An arginine on one strand of this target, a eukaryotic cysteine protease inhibitor, sits in a cradle of polar side chains supplied by the starting nanobody. Nearby, the target offers a greasy patch built from strands and loops, and a helix with acidic residues at its start.

Target sequence: MSRPGGLGNARPADDEVNLLVAGVKADLENKAGRTFADLKPVSYATQVVAGINYFVKIAVAEGEYIHARIYRDLQRNVSVHSVQTGKSETDELEYF

Starting nanobody: QVQLVESGGGLVQAGGSLRLSCAASGFTGSIIAPWWYRQAPGKEREWVAAIFVKERATWYADSVKGRFTISRDNAKNTVYLQMNSLKPEDTAVYYCNVEAVVSPTEIKDYWGQGTQVTVSA

This is the structural model for those sequences.
């Protein structure tokens, strides 16, 4: 029986996660139940599964944040698993 | 100009081993993952192994798990595929692929031309 890898340490957003989030903007909005004028990834952590789960802190307006769980499989398909709204700048990225 | 050059293919008897190499040159991007793919005659190209660089994680297709090992030598900019306990169904053209961030707006795939592996019964 295999276990998912642990959630890695959070790191600052980079071009990889910026591009990942940009590619799923519509799906993020659908899961959050609202549109966003801008999505600015702030930080993220990864979990090794059959692919990679990305847990991303995203600034969506002044003082407003969401945490998104985005999955990239080994076929290189990207999907949004779930979104937590109402997050603060200081809330830790955790598994959900 | 980015170039990926595979080598190490050939004809081998079942049960044998081969080591494939993929030498990279001209590369300036931030690497997400080197991959090995293969394509058997009449089949779709399939991934075989990958390294996710930031996670230091390796993945293998179920059909090769326990027999193949992907590794990377950063000093030589080279990715390897050690193939042990080869079977006739491993016969394919093997392709090196490097997935990389090349700008704030672009992720690119780079492909080699492939190297033939033939496993005789």

Residues are numbered sequentially along each chain, not by an antibody scheme. The arginine is target R76, and the binder meets it with W35, Y37, N97, E99 and D109. The binder's CDR2 loop covers the greasy patch around target V48, I52 and L74, while CDR3 reaches helix residues D15, E16 and L19.

All structures and outcomes here are computer predictions, and none has been checked by experiment. Each mutant is built on the best design so far, called the reference, and compared with it.

## N97S

Binder N97, at the base of CDR3, hydrogen bonds to target R76. With serine in its place, predicted binding is much weaker, and the starting design remains the reference.

The mutant has no reliable docked structure, so its contacts are unknown. Serine can also accept a hydrogen bond, but it is shorter than asparagine and may not reach the arginine.

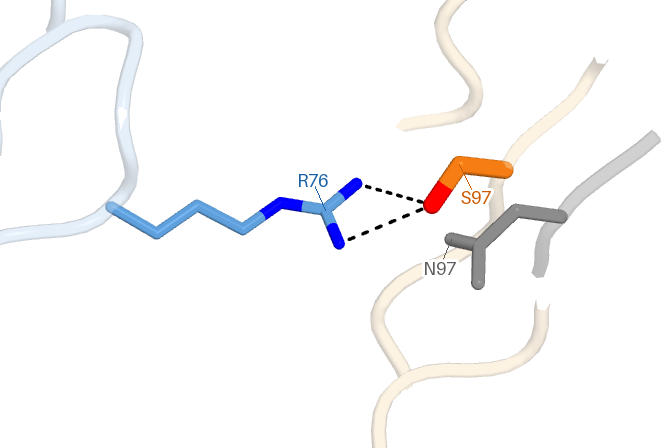
N97S beside target R76, with the old side chain in gray, the new one in orange and target residues in blue. In every panel, a dashed line is a polar contact in that particular model; the text goes by what most predictions agree on, which may be fewer bonds.

## E99L

Binder E99 forms salt bridges with target R72 and R76. Swapping it for leucine leaves predicted binding about the same, and the mutation is not kept.

L99 lies against R72, and its neighbors rearrange. The backbone of binder A33 picks up a hydrogen bond to R76, Y37 switches from R76 to the backbone of target L74, and W35 meets target D73. Binder W59 and P104 lose their contacts with L74 and D15, respectively. The new interactions may roughly repay the lost ones.

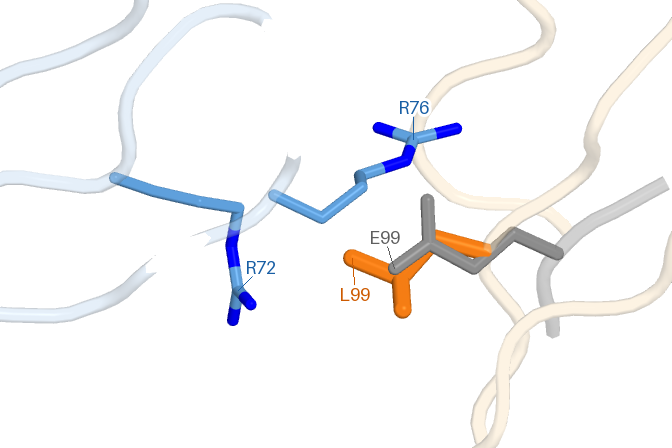
E99L with target R72 and R76.

## I107F

Binder I107 in CDR3 rests against L19 on the target helix. The phenylalanine mutant comes out behind in the prediction, so isoleucine stays.

F107 still touches L19 and also reaches target E16. The extra contact is not necessarily useful: an aromatic ring offers a carboxylate little, and may shield it from water or crowd the helix.

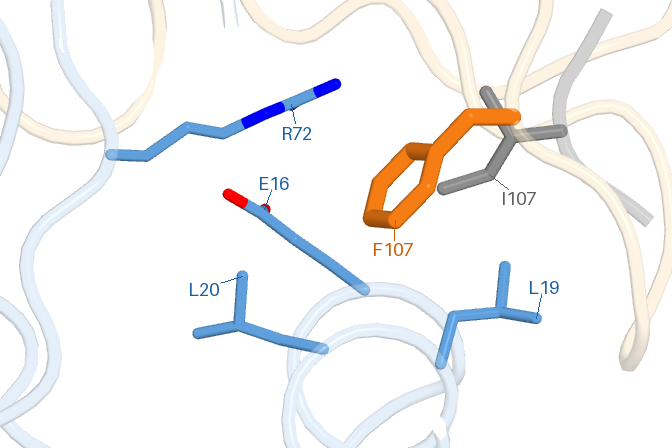
I107F near target E16, L19, L20 and R72.

## E55V

Binder E55 in CDR2 hydrogen bonds to target T46 and lies along T46, V48 and I52. Predicted binding is stronger with valine, and this mutant becomes the reference.

V55 keeps contact with T46 and V48 but gives up the hydrogen bond and I52. Elsewhere, binder F52 gains contact with target R72, and V101 drifts from target D15. Holding a charge against a largely nonpolar surface costs favorable interactions with water, and removing that cost probably outweighs the lost bond.

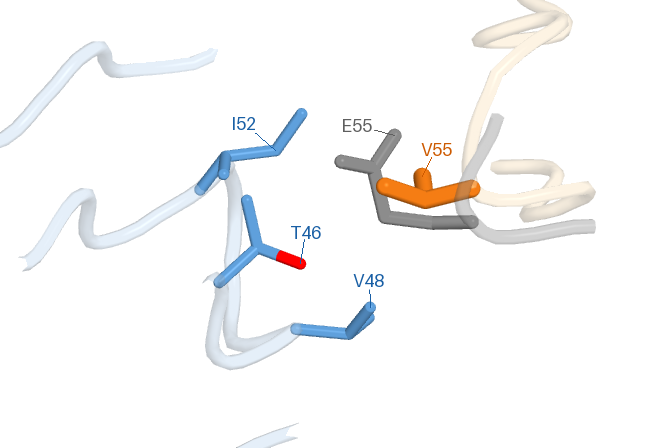
E55V against target T46, V48 and I52.

## K54R

Next door, binder K54 makes salt bridges with target D14 and E16, hydrogen bonds to Y44 and touches R11. Arginine brings no real change in the prediction, and lysine is retained.

R54 adds a salt bridge to D15 and a backbone hydrogen bond with R11. However, it loses the Y44 bond and puts its positive charge close to that of R11. Gains and losses seem to cancel, leaving either basic residue suited to this acidic spot.

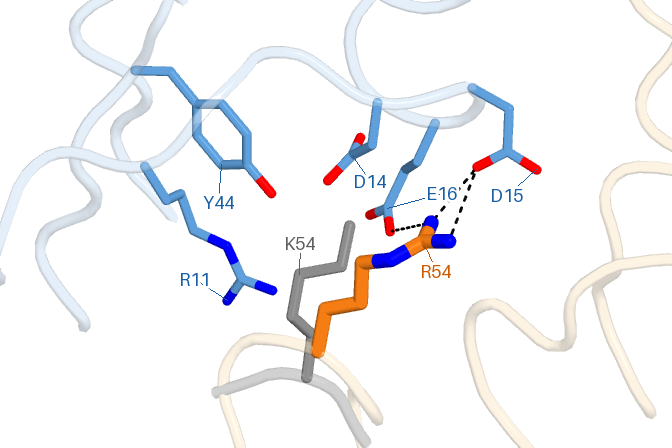
K54R among target R11, D14, D15, E16 and Y44.

## W59V

In the reference, binder W59 of CDR2 spreads over target V48, G51, I52 and L74 and hydrogen bonds to the backbone of V49. The valine mutant falls far behind in the prediction and is set aside.

No convincing complex emerges. Valine is hydrophobic, but it probably covers too little of the patch, and its side chain cannot donate a hydrogen bond.

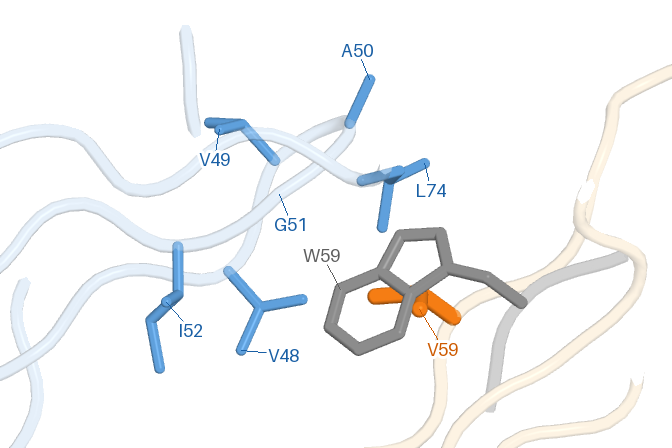
W59V at the target patch formed by V48 through I52 and L74.

## V101Y

Binder V101 in CDR3 touches E16 on the target helix. Tyrosine here makes predicted binding much weaker, so the reference stands.

The model cannot place this mutant with confidence. One possibility is that the large ring does not fit between CDR3 and the helix.

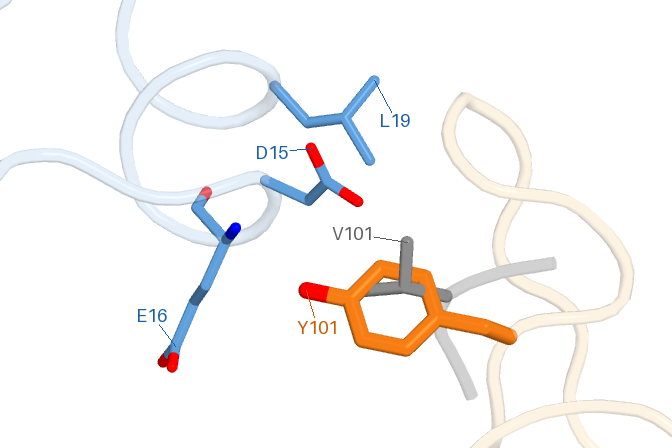
V101Y facing target D15, E16 and L19.

## V101K

The same valine, beside target E16, now becomes lysine. This mutant also lands far behind in the prediction and is dropped.

Again there is no trustworthy structure. A positive charge looks attractive near D15 and E16, but a salt bridge needs the right geometry too. Taken together, the tyrosine and lysine results suggest that this position needs a compact side chain, whether for fit or for loop shape.

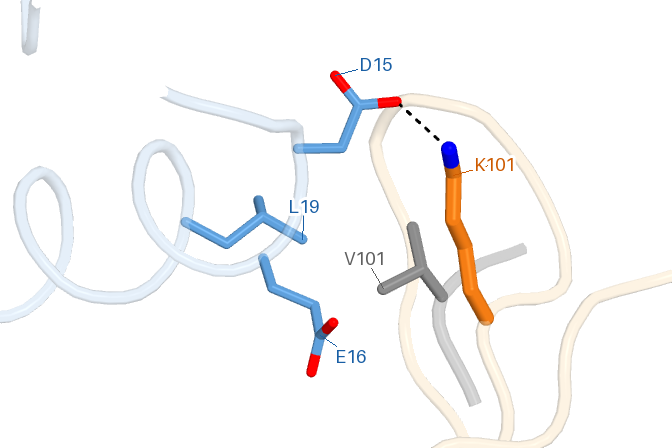
V101K facing target D15, E16 and L19.

## W35Q+S103Y

Binder W35 in CDR1 leans on target L74 and R76, while S103 in CDR3 only grazes D15 and L19. With glutamine and tyrosine in their places, predicted binding is far weaker, and neither is adopted.

The docking is too uncertain to interpret. Losing a broad ring against leucine and arginine could be costly, as could adding bulk by the helix, and this pair cannot separate the two.

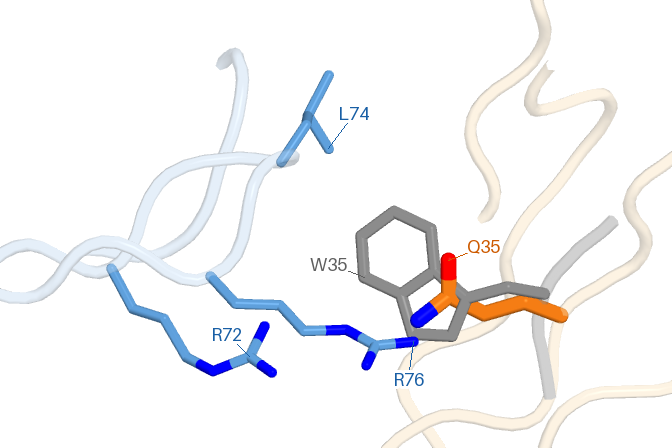
W35Q, one mutation of the pair, with target R72, L74 and R76.

## E99L with V55 in place

Binder E99 still bridges target R72 and R76, and leucine is tried again, now in a reference carrying E55V. This time predicted binding is much weaker, so glutamate stays.

No dependable binding mode appears. The two E99L mutants differ only at position 55, and the contacts do not explain the gap. Perhaps the earlier compensating rearrangement is less accessible here. A mutation tolerated in one background need not be tolerated in the next.

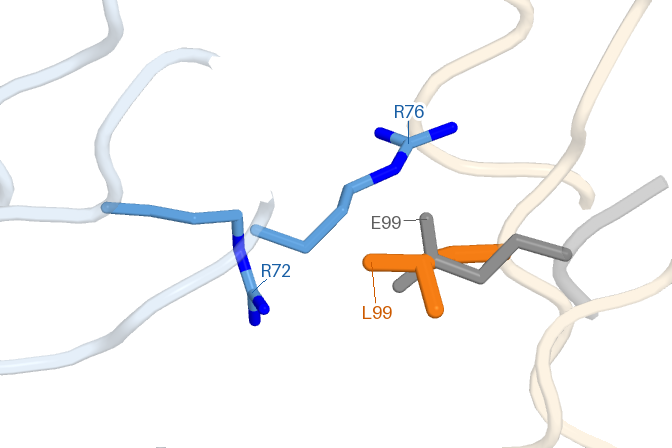
E99L in the V55 background, with target R72 and R76.

## W59G+E99W

This mutant replaces both binder W59, which covers the patch around target V48 and L74, and E99, the partner of target R72 and R76. It comes out far behind in the prediction and is not carried forward.

Its position on the target is unresolved. Glycine removes the ring entirely, and tryptophan puts bulk where a negative charge was. Either might be enough, given the earlier single mutants on this reference.

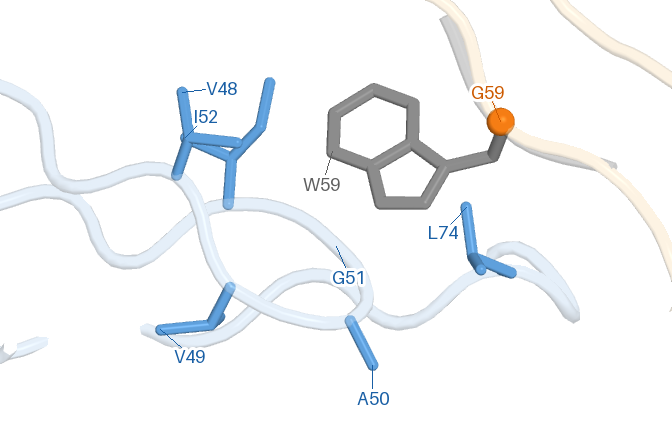
W59G near target V48 through I52 and L74, with the mutant laid onto the earlier design's pose.

## W59Y

Binder W59, with its hold on the greasy patch and its bond to the target V49 backbone, now becomes tyrosine. The mutant comes out ahead in the prediction and takes over as the reference.

Y59 hydrogen bonds to the backbones of both V49 and G51, and sits against A50, G51 and L74. Binder F52 also gains contact with L74. Tyrosine appears to preserve the aromatic cover that valine lacks, while its hydroxyl, able to both donate and accept, suits the loop's exposed backbone.

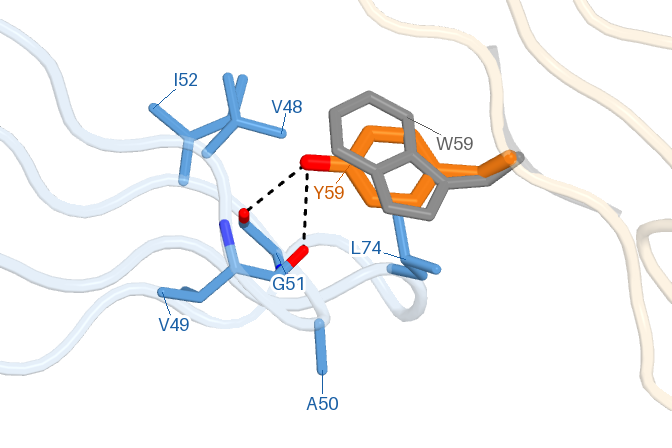
W59Y beside target V48, V49, A50, G51, I52 and L74.

## S30R+P34L

Binder S30 and P34 lie in CDR1, and neither touches the target consistently. Changing them to arginine and leucine makes predicted binding stronger, and both mutations join the reference.

The new residues make no steady target contact either, so the contacts do not explain the gain. Replacing proline might let CDR1 settle differently, or arginine might feel the acidic helix from a distance. Neither mutation can be credited alone.

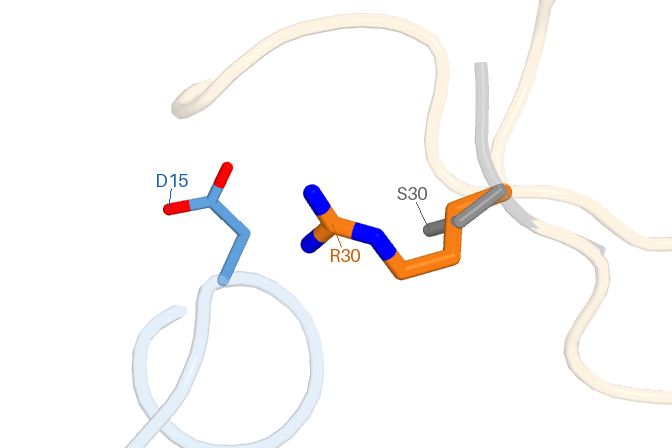
S30R, one mutation of the pair, with target D15.

## T105I

Binder T105 in CDR3 just brushes target L19. The prediction is essentially unchanged with isoleucine, and threonine is kept.

I105 makes equally light contact with L19. A greasier side chain probably gains little when it sits too far out to be buried.

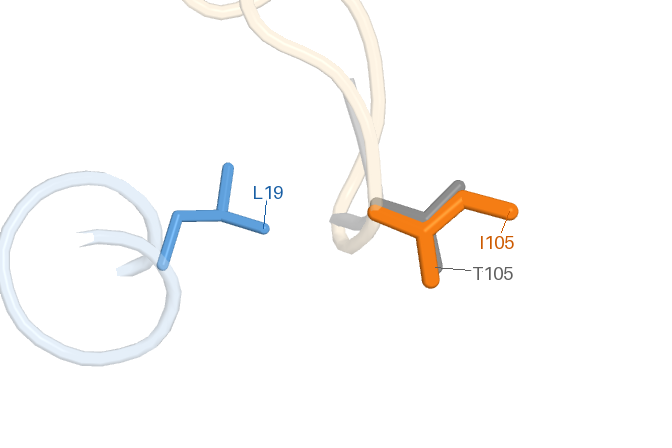
T105I near target L19.

## Y59W+I107L

Binder Y59 bonds to the target backbone at V49 and G51, and I107 rests on target L19. Restoring tryptophan while introducing leucine gives weaker predicted binding, so the reference holds.

W59 keeps the V49 bond but lacks the one to G51, and binder F52 loses contact with L74. L107 hardly reaches L19, though binder V101 now touches it. The result agrees with the earlier preference for tyrosine, but leucine's share of the loss is unknown.

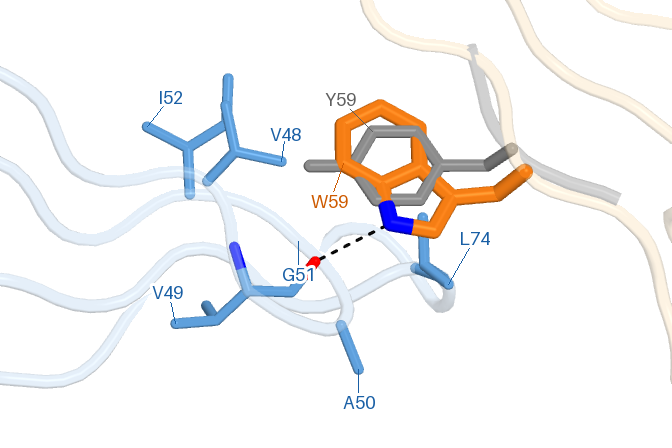
Y59W, one mutation of the pair, with target V48 through I52 and L74.

## P104E

Binder P104 in CDR3 sits against target D15. Glutamate comes out about level in the prediction and is not taken up.

E104 puts a negative charge near the negative D15, with no evident penalty. Water may screen the repulsion at this edge of the interface.

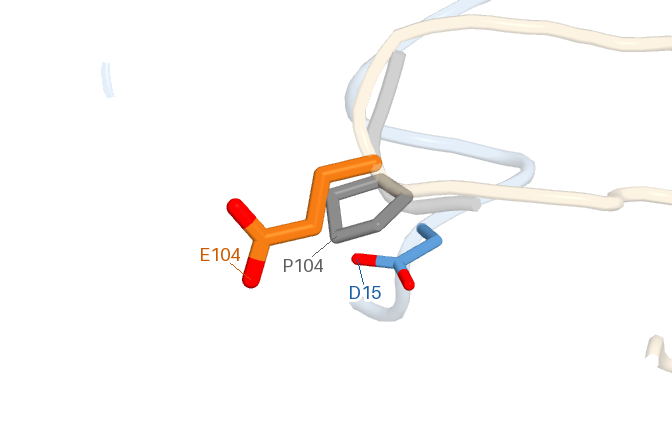
P104E next to target D15.

## V55T+P104T

Binder V55 contacts target T46 and V48, and P104 contacts D15. With threonine at both positions, predicted binding is much weaker, and the mutant is discarded.

T55 retains V48 but loses T46, T104 only skims D15 and L19, and binder F52 comes away from L74. A hydroxyl on the nonpolar patch is a plausible cost, particularly as position 104 tolerated glutamate. Still, neither threonine is tested alone, and these modest shifts do not fully explain so large a drop.

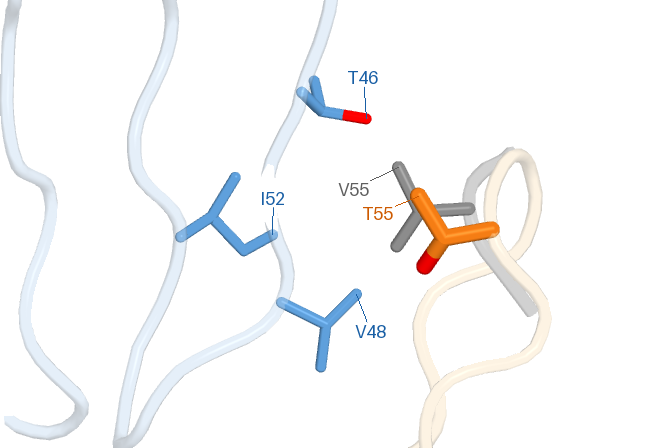
V55T, one mutation of the pair, with target T46, V48 and I52.

## What this target wants

The best design overall is S30R+P34L+E55V+W59Y. It comes out far ahead of the starting nanobody in the prediction, with a confidently modelled interface.

Final nanobody: QVQLVESGGGLVQAGGSLRLSCAASGFTGRIIALWWYRQAPGKEREWVAAIFVKVRATYYADSVKGRFTISRDNAKNTVYLQMNSLKPEDTAVYYCNVEAVVSPTEIKDYWGQGTQVTVSA

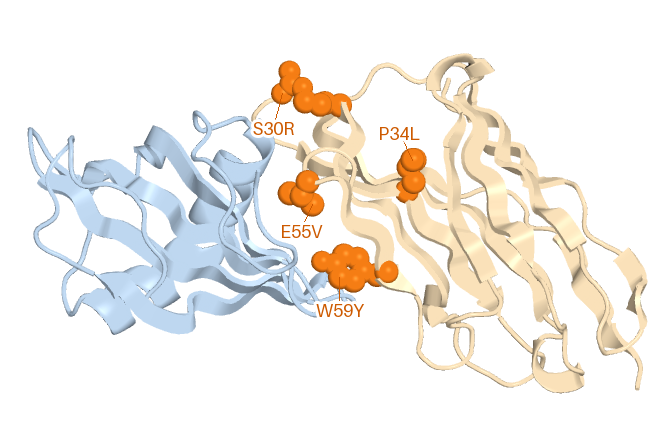
The final complex, with the target in pale blue, the binder in pale orange and the side chains that differ from the start as orange spheres.

Around target R72 and R76, the predictions favor keeping the polar cradle, especially binder N97 and E99. Serine at 97 is costly, and leucine at 99 is tolerated only in the starting background. Binder W35, Y37 and D109 complete the cradle, though none is tested alone.

On the greasy patch, they favor valine over glutamate at binder position 55 and an aromatic ring at 59, with tyrosine the best tried, probably because it also bonds to the target's loop backbone. At position 54, lysine or arginine suits target D14 and E16.

Along the helix, the predictions favor compact, branched side chains, V101 and I107, while positions 104 and 105 each tolerate a change. R30 and L34 help as a pair, for reasons that remain unclear. The changes to avoid are a small side chain at 59, a long or bulky one at 101 and phenylalanine at 107.